Mutations in a minibinder against a Bacteroidota helix-turn-helix transcriptional regulator

The target is a helix-turn-helix transcriptional regulator from Bacteroidota.

Target sequence: MSFGDNLKKIRAEKDISQGDLAKMINVHATHISRYERNLTSPTIDVAKKIADALEVSTDALIYGSNEQIINNKLNDEELLQLFHKVQKLDDENITSVKAMLKAFVFQKDIQKQLA

Starting minibinder: SHYTRREIRRISRNFQAETRILDEKPAELYPLLAILADPKSSDEAKARARKRIKEITDIMDPVFGPAARNLLKLFEAAEQLEAEEAAEAAQ

This is the structural model for those sequences.
Amino acid sequence: MSFGDNLKKIRAEKDISQGDLAKMINVHATHISRYERNLTSPTIDVAKKIADALEVSTDALIYGSNEQIINNKLNDEELLQLFHKVQKLDDENITSVKAMLKAFVFQKDIQKQLA
Amino acid sequence: SHYTRREIRRISRNFQAETRILDEKPAELYPLLAILADPKSSDEAKARARKRIKEITDIMDPVFGPAARNLLKLFEAAEQLEAEEAAEAAQ
Repeated sequence: MSFGDNLKKIRAEKDISQGDLAKMINVHATHISRYERNLTSPTIDVAKKIADALEVSTDALIYGSNEQIINNKLNDEELLQLFHKVQKLDDENITSVKAMLKAFVFQKDIQKQLA
Repeated sequence: SHYTRREIRRISRNFQAETRILDEKPAELYPLLAILADPKSSDEAKARARKRIKEITDIMDPVFGPAARNLLKLFEAAEQLEAEEAAEAAQ
């Protein structure tokens, strides 16, 4: 989903009008309308102000919520349970799991290319 | 099974050491893949690149089994720690 789509969804979920959001970040309401319609892109500084005003991360505006991403892209119940288990590890071990998975996928792609 | 804190730290260090090998090797592979993708590369250059890629993947392949086994132990240790914390909170 685009930034504008995520912005519109998050703003509507929090029951904040385009006008209210514009007031919160000191811009004209037409700027919010243009962002939501994907007609213009905000600067990173403006995106941060929007995220702060809506009490969400900047990543939620750019990529969508983690829950939405997981629900829309991961349908395998066993894979979801494995991700849940990985999240319980400390940060250093989560980093190690990421390295392991990236290397495995990368190596399998290479092996397919060379077959 | 029951893991002491010392055992958990050892398993974590071993897992991290194993995955470090896997994290470092892709950087060596990228230039070789570029050689294979380049239509201007000679057949000889591509053959050398394929040989080197196989050497690198042969280093990586045997690491996945031990790393996966240590990861499973870390999952068990995490479940154990949660159960211990829940029991303490219920006191």

Every structure and outcome here is a computed prediction; none has been measured.

The first candidate is L22Q+E79L, and predicted binding is greatly diminished. In the starting binder, Leu22 on helix 1 rests against target Met100 and Ala103, while Glu79 on helix 2 forms a salt bridge with target Lys85. One mutation makes a hydrophobic contact polar and the other removes a charge pair. Either could contribute, and the variant cannot be placed reliably on the target. The starting design remains the current lead.

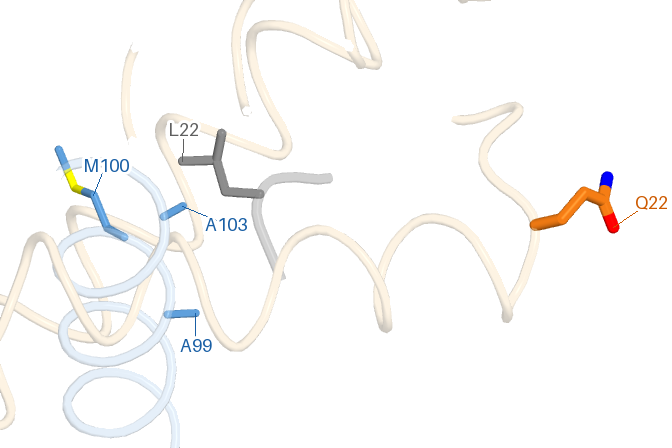
L22Q overlaid on the earlier design's pose, with the old side chain gray, the new one orange, and target Ala99, Met100 and Ala103 blue. Dashes in these pictures mark polar contacts in a single prediction; the discussion ignores those that don't recur across predictions.

For F75Y, predicted affinity is sharply down. Binder Phe75 lies against target Lys85, Val86 and Leu89, and adding a single hydroxyl leaves no dependable model of the complex. This largely nonpolar patch probably offers the hydroxyl too little room or no hydrogen-bond partner.

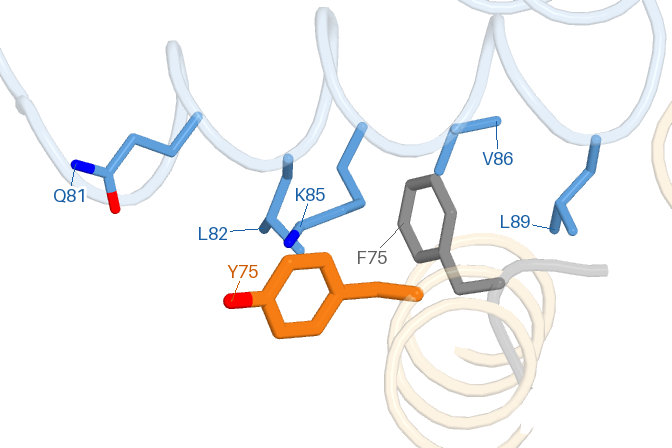
F75Y with target Gln81, Leu82, Lys85, Val86 and Leu89.

The E82D variant is expected to bind about as well as the current lead. Binder Glu82 both leans on target Lys88 and pairs with its charge. The shorter aspartate keeps only the salt bridge, and binder Thr57 loses its contact with target Gln107. The charge pair seems sufficient at position 82, but the mutation is not kept.

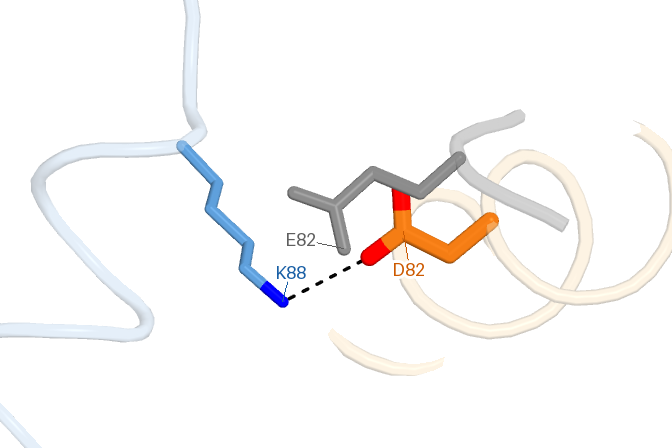
E82D beside target Lys88.

S12A+A78K lowers predicted affinity severely. Binder Ser12 hydrogen-bonds to target Asn93 through a hydroxyl that alanine lacks. Binder Ala78 only grazes target Leu89, and a lysine there could bring bulk and a like charge near target Lys88. The variant's binding geometry is uncertain, so both explanations stay open.

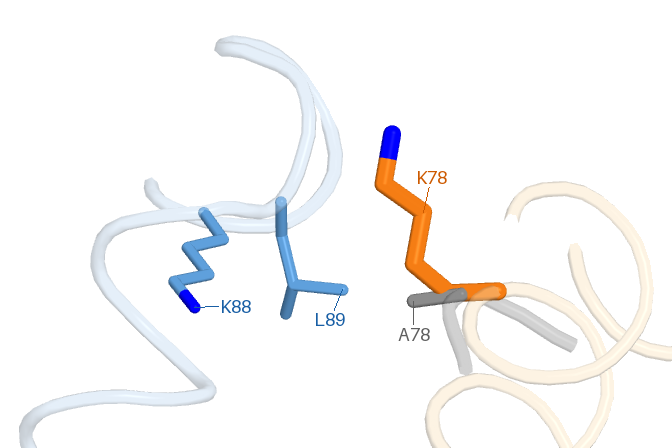
A78K with target Lys88 and Leu89.

In the Q16Y+E79D variant, the modelled interaction is weakened. Binder Gln16 gives up the amide that hydrogen-bonds to target Asn93 for a bulky ring, and the acid facing target Lys85 becomes shorter. No trustworthy arrangement emerges to show which matters.

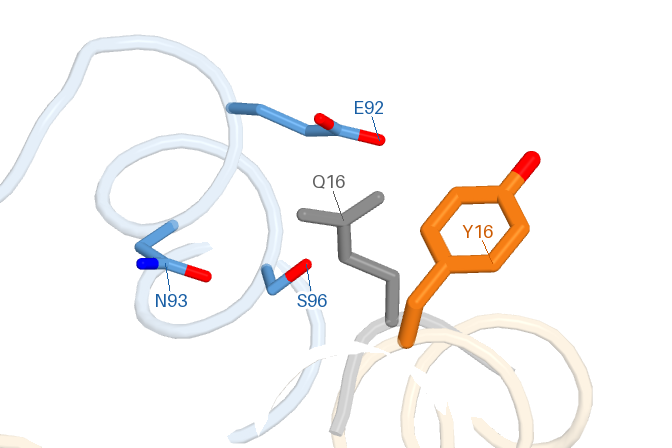
Q16Y with target Glu92, Asn93 and Ser96.

With L33Y+R50M, the binder is predicted to hold the target less firmly. Binder Leu33 contacts target Phe106 and Ile110, whereas the tyrosine meets Ile110 and Gln113. Binder Met50 does not maintain the arginine's contact with target Leu114, although binder Leu36 now reaches that residue. Trading an aromatic neighbor for a polar one may be part of the cost.

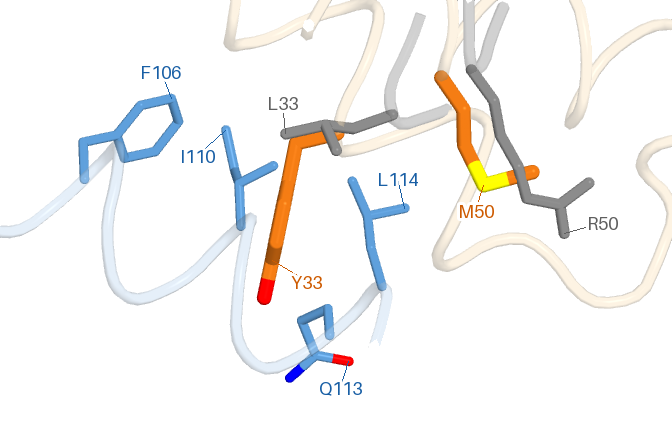
L33Y+R50M with target Phe106, Ile110, Gln113 and Leu114.

Next comes I53R+E82Q, which greatly diminishes computed binding. Binder Ile53 sits at the edge of target Ile110 and Leu114, plausibly poor company for a charged arginine. Glutamine at binder position 82 also gives up the salt bridge to target Lys88. The complex is too uncertain to separate these effects.

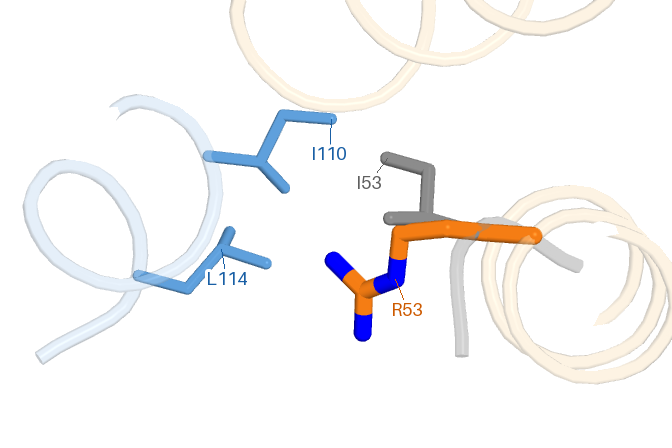
I53R near target Ile110 and Leu114.

Predicted affinity is far down for S12T+R50E, with no reliable placement on the target. Threonine keeps the hydroxyl that binder Ser12 offers target Asn93, but adds a branch less suited to a helix. Glutamate shortens binder residue 50 and reverses its charge beside target Leu114. Either change might be responsible.

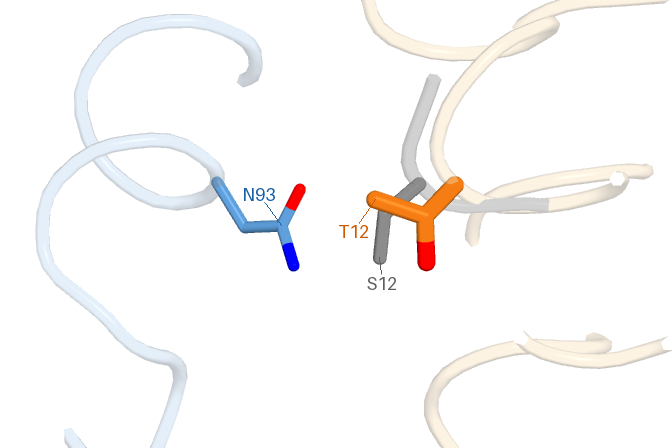
S12T beside target Asn93.

The P26E variant is expected to bind more tightly than the starting design and becomes the current lead. Binder Glu26 lies against target Phe106, as the proline did. Elsewhere, binder Thr57 gains a backbone hydrogen bond with target Gln107, while binder Asp23 and Ala67 lose their packing against target Ala99 and Met100, respectively. Removing a proline may let helix 1 settle differently, and an acid could suit nearby target Lys102.

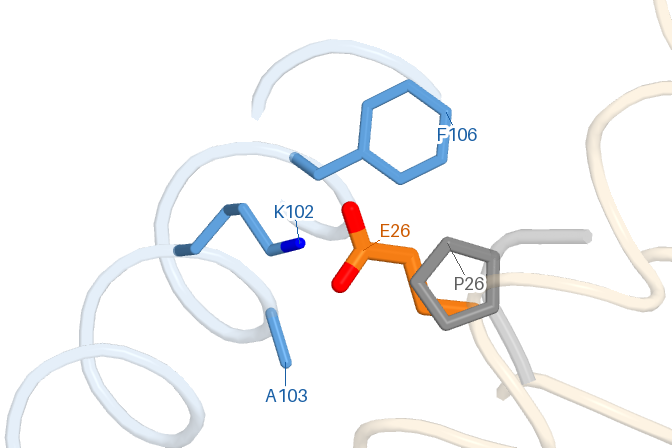
P26E with target Lys102, Ala103 and Phe106.

Adding D23S+A68S raises predicted affinity, and both mutations join P26E in the current lead. Binder residue 23 exchanges a glancing contact with target Lys102 for one with Ala99, and binder residue 68 just brushes target Mett100 before and after. These contacts do not explain the gain.

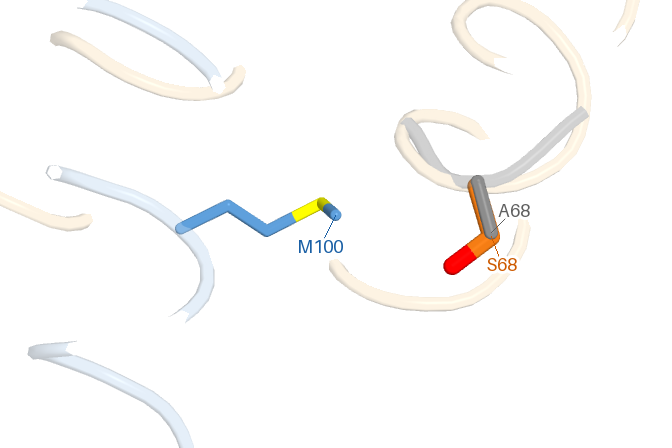
A68S beside target Met100.

In the L74F variant, the modelled interaction is much weaker. Binder Leu74 fits against target Asn93, the residue that binder Ser12 and Gln16 also engage. A rigid ring may overcrowd this junction, though the variant gives no dependable structure to confirm that.

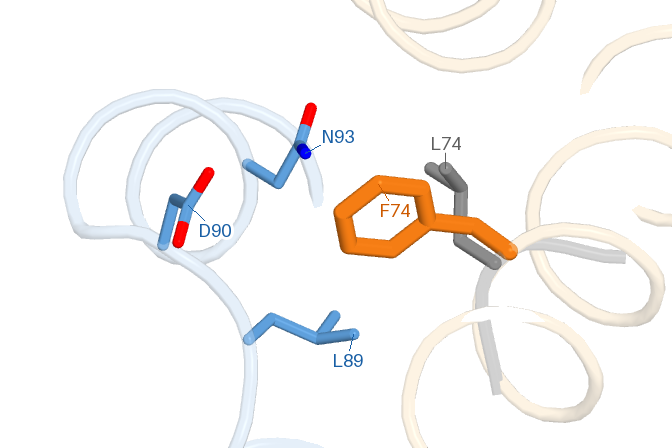
L74F overlaid on the earlier design's pose, with target Leu89, Asp90 and Asn93.

With Q16N+L29F, the binder is predicted to grip less firmly. Binder Asn16 hydrogen-bonds to target Glu92, Asn93 and Ser96, where glutamine bonded only to Asn93. However, binder Phe29 keeps target Phe106 while losing the leucine's contact with Ile110, and binder Leu74 comes away from target Asn93. The added polar bonds apparently do not repay the lost packing.

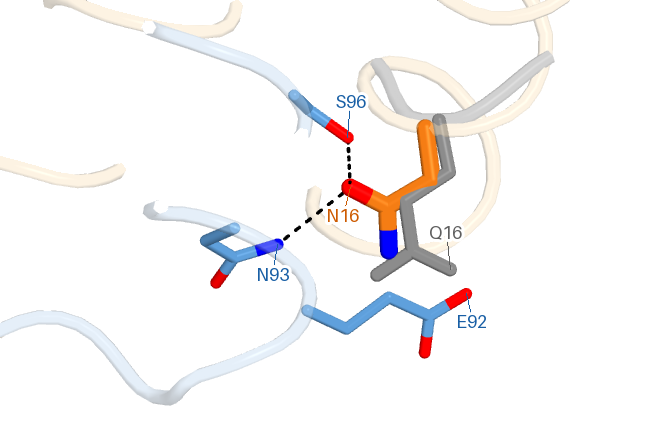
Q16N with target Glu92, Asn93 and Ser96.

The next candidate, E79S, leaves predicted binding essentially unaffected and is not kept. The salt bridge from binder Glu79 to target Lys85 disappears, and serine makes no lasting contact. That bridge therefore looks dispensable, which casts suspicion on L22Q and Q16Y in the earlier pairs without isolating them.

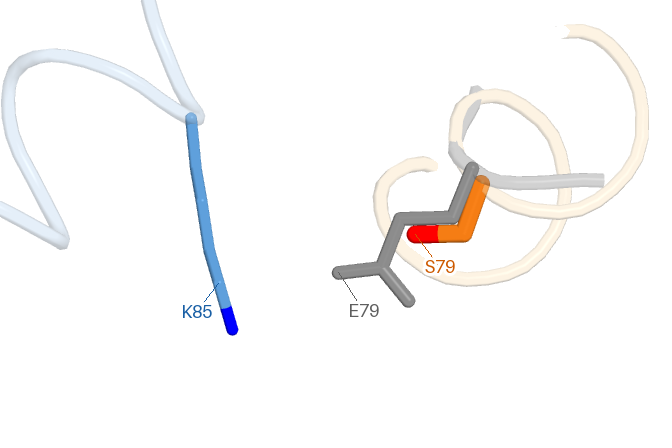
E79S near target Lys85.

For T19A, predicted affinity is about level, so the current lead stands. Binder Ala19 still sits against target Ser96 without the threonine's hydrogen bond, and binder Arg50 picks up contact with target Leu114. Alanine's preference for helices may offset the missing bond, or the bond may be worth little.

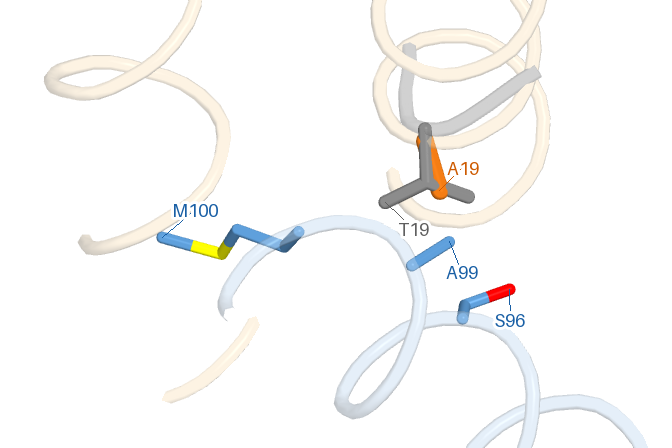
T19A with target Ser96, Ala99 and Met100.

The L33P+L71Q+F75R variant is expected to bind far less tightly than the current lead. It replaces three hydrophobic binder residues: Leu33 against target Phe106 and Ile110, Leu71 against target Val97, and Phe75 against target Lys85, Val86 and Leu89. Proline can distort a helix, and glutamine and arginine are costly to bury. No convincing complex remains from which to apportion the loss.

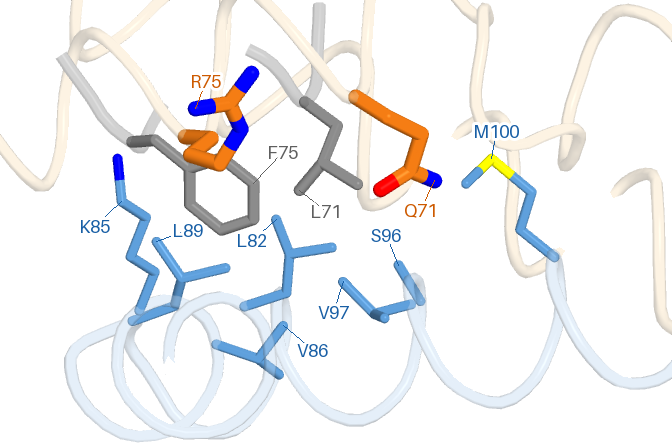
L71Q+F75R overlaid on the earlier design's pose, with target residues including Lys85, Val86, Leu89 and Val97.

Y30E+E82I lowers predicted affinity. Binder Tyr30 rests on target Phe106, which glutamate scarcely reaches. Binder Ile82 touches target Lys88 but cannot form the original salt bridge. Lost aromatic packing, lost charge pairing or both could account for the drop.

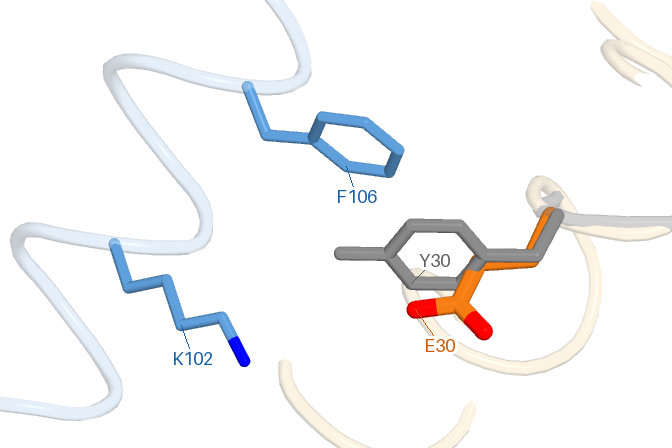
Y30E with target Lys102 and Phe106.

In the T19A+P62V+A78N variant, the modelled interaction is strengthened, and all three mutations enter the current lead. Where binder Ala78 only skimmed target Lys88 and Leu89, asparagine hydrogen-bonds to the Lys88 backbone. Binder Ala19 again touches target Ser96 without a hydrogen bond. Binder residue 62 has no steady target contact in either form, but replacing proline may regularize helix 2, where Met60 gains contact with target Ala103. Since T19A alone was neutral, the gain probably involves one or both of its partners.

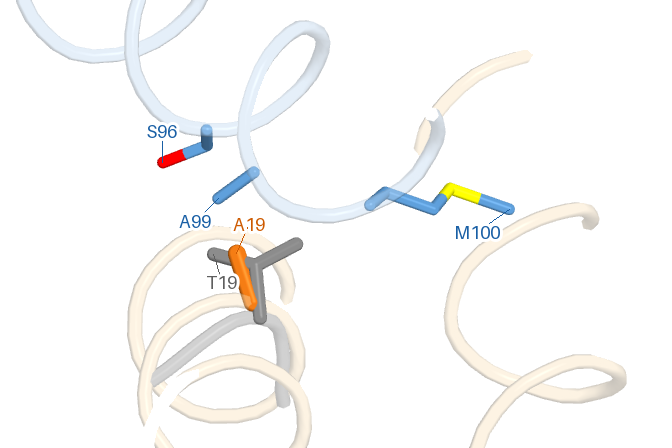
T19A in the triple mutant, with target Ser96, Ala99 and Met100.

With E26Q+L29W+L74A, the binder is predicted to hold the target far less firmly. Binder Gln26 keeps target Phe106 but loses the packing and salt bridge that Glu26 makes with target Lys102. Binder Trp29 adds target Gln107 to the leucine's partners, Phe106 and Ile110, while binder Leu33 loses Phe106. Binder Ala74 leaves target Asn93 and only grazes Leu89, against which binder Asn78 now settles. The new contacts seem to be poor compensation, though no single mutation can be blamed.

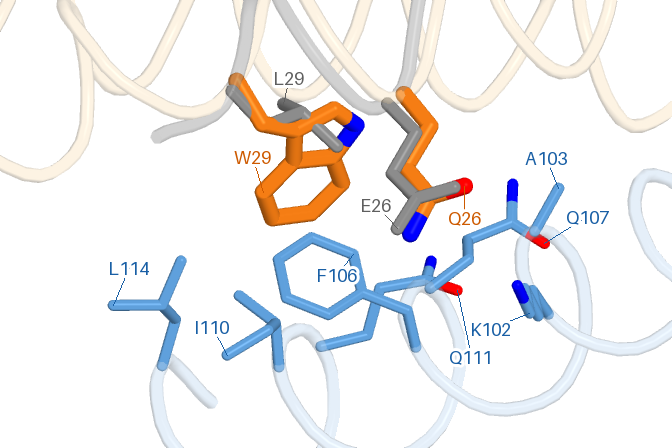
E26Q+L29W with target residues including Lys102, Phe106, Gln107 and Ile110.

The best design overall carries T19A+D23S+P26E+P62V+A68S+A78N. It is predicted to bind far better than the starting design, through a confidently modelled interface.

Final sequence: SHYTRREIRRISRNFQAEARILSEKEAELYPLLAILADPKSSDEAKARARKRIKEITDIMDVVFGPASRNLLKLFEANEQLEAEEAAEAAQ

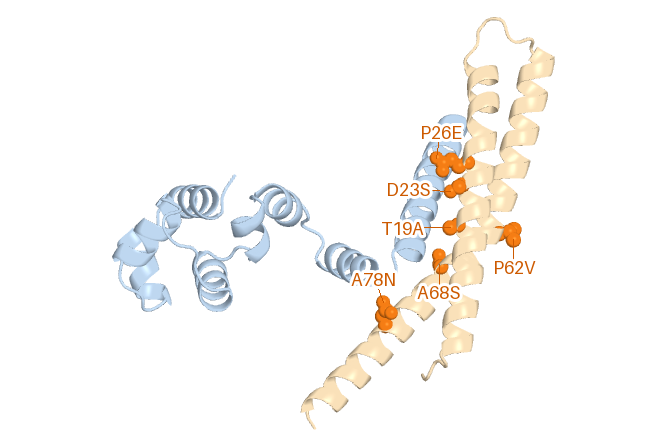
The final complex, with the target pale blue, the binder pale orange, and side chains that differ from the start as orange spheres.

The predictions favor a binder that covers the target's nonpolar helical surface with closely fitted hydrophobic side chains. Binder Phe75 meets target Val86 and Leu89; binder Phe15, Leu22, Phe64 and Leu71 cover the target stretch from Val97 to Phe104; and binder Leu29, Tyr30 and Leu33 gather around target Phe106 and Ile110. The clearest evidence is for keeping binder Phe75 and Leu74, where even tyrosine and phenylalanine, respectively, are very costly. The other hydrophobic positions are supported only by combined mutations or modelled contacts.

Around this core, the favored design has an acid at position 26 near target Lys102, an acid at 82 for target Lys88, Asn78 for that lysine's backbone, and Ser12 and Gln16 for target Asn93. The salt bridge from binder position 79 and the hydrogen bond from position 19 appear optional. Two improvements include removing a helical proline, which suggests that regular helices help. The predictions argue against putting polar or charged groups into the hydrophobic contacts, and against swapping well-fitted leucines for aromatic rings, even when the rings reach additional target residues.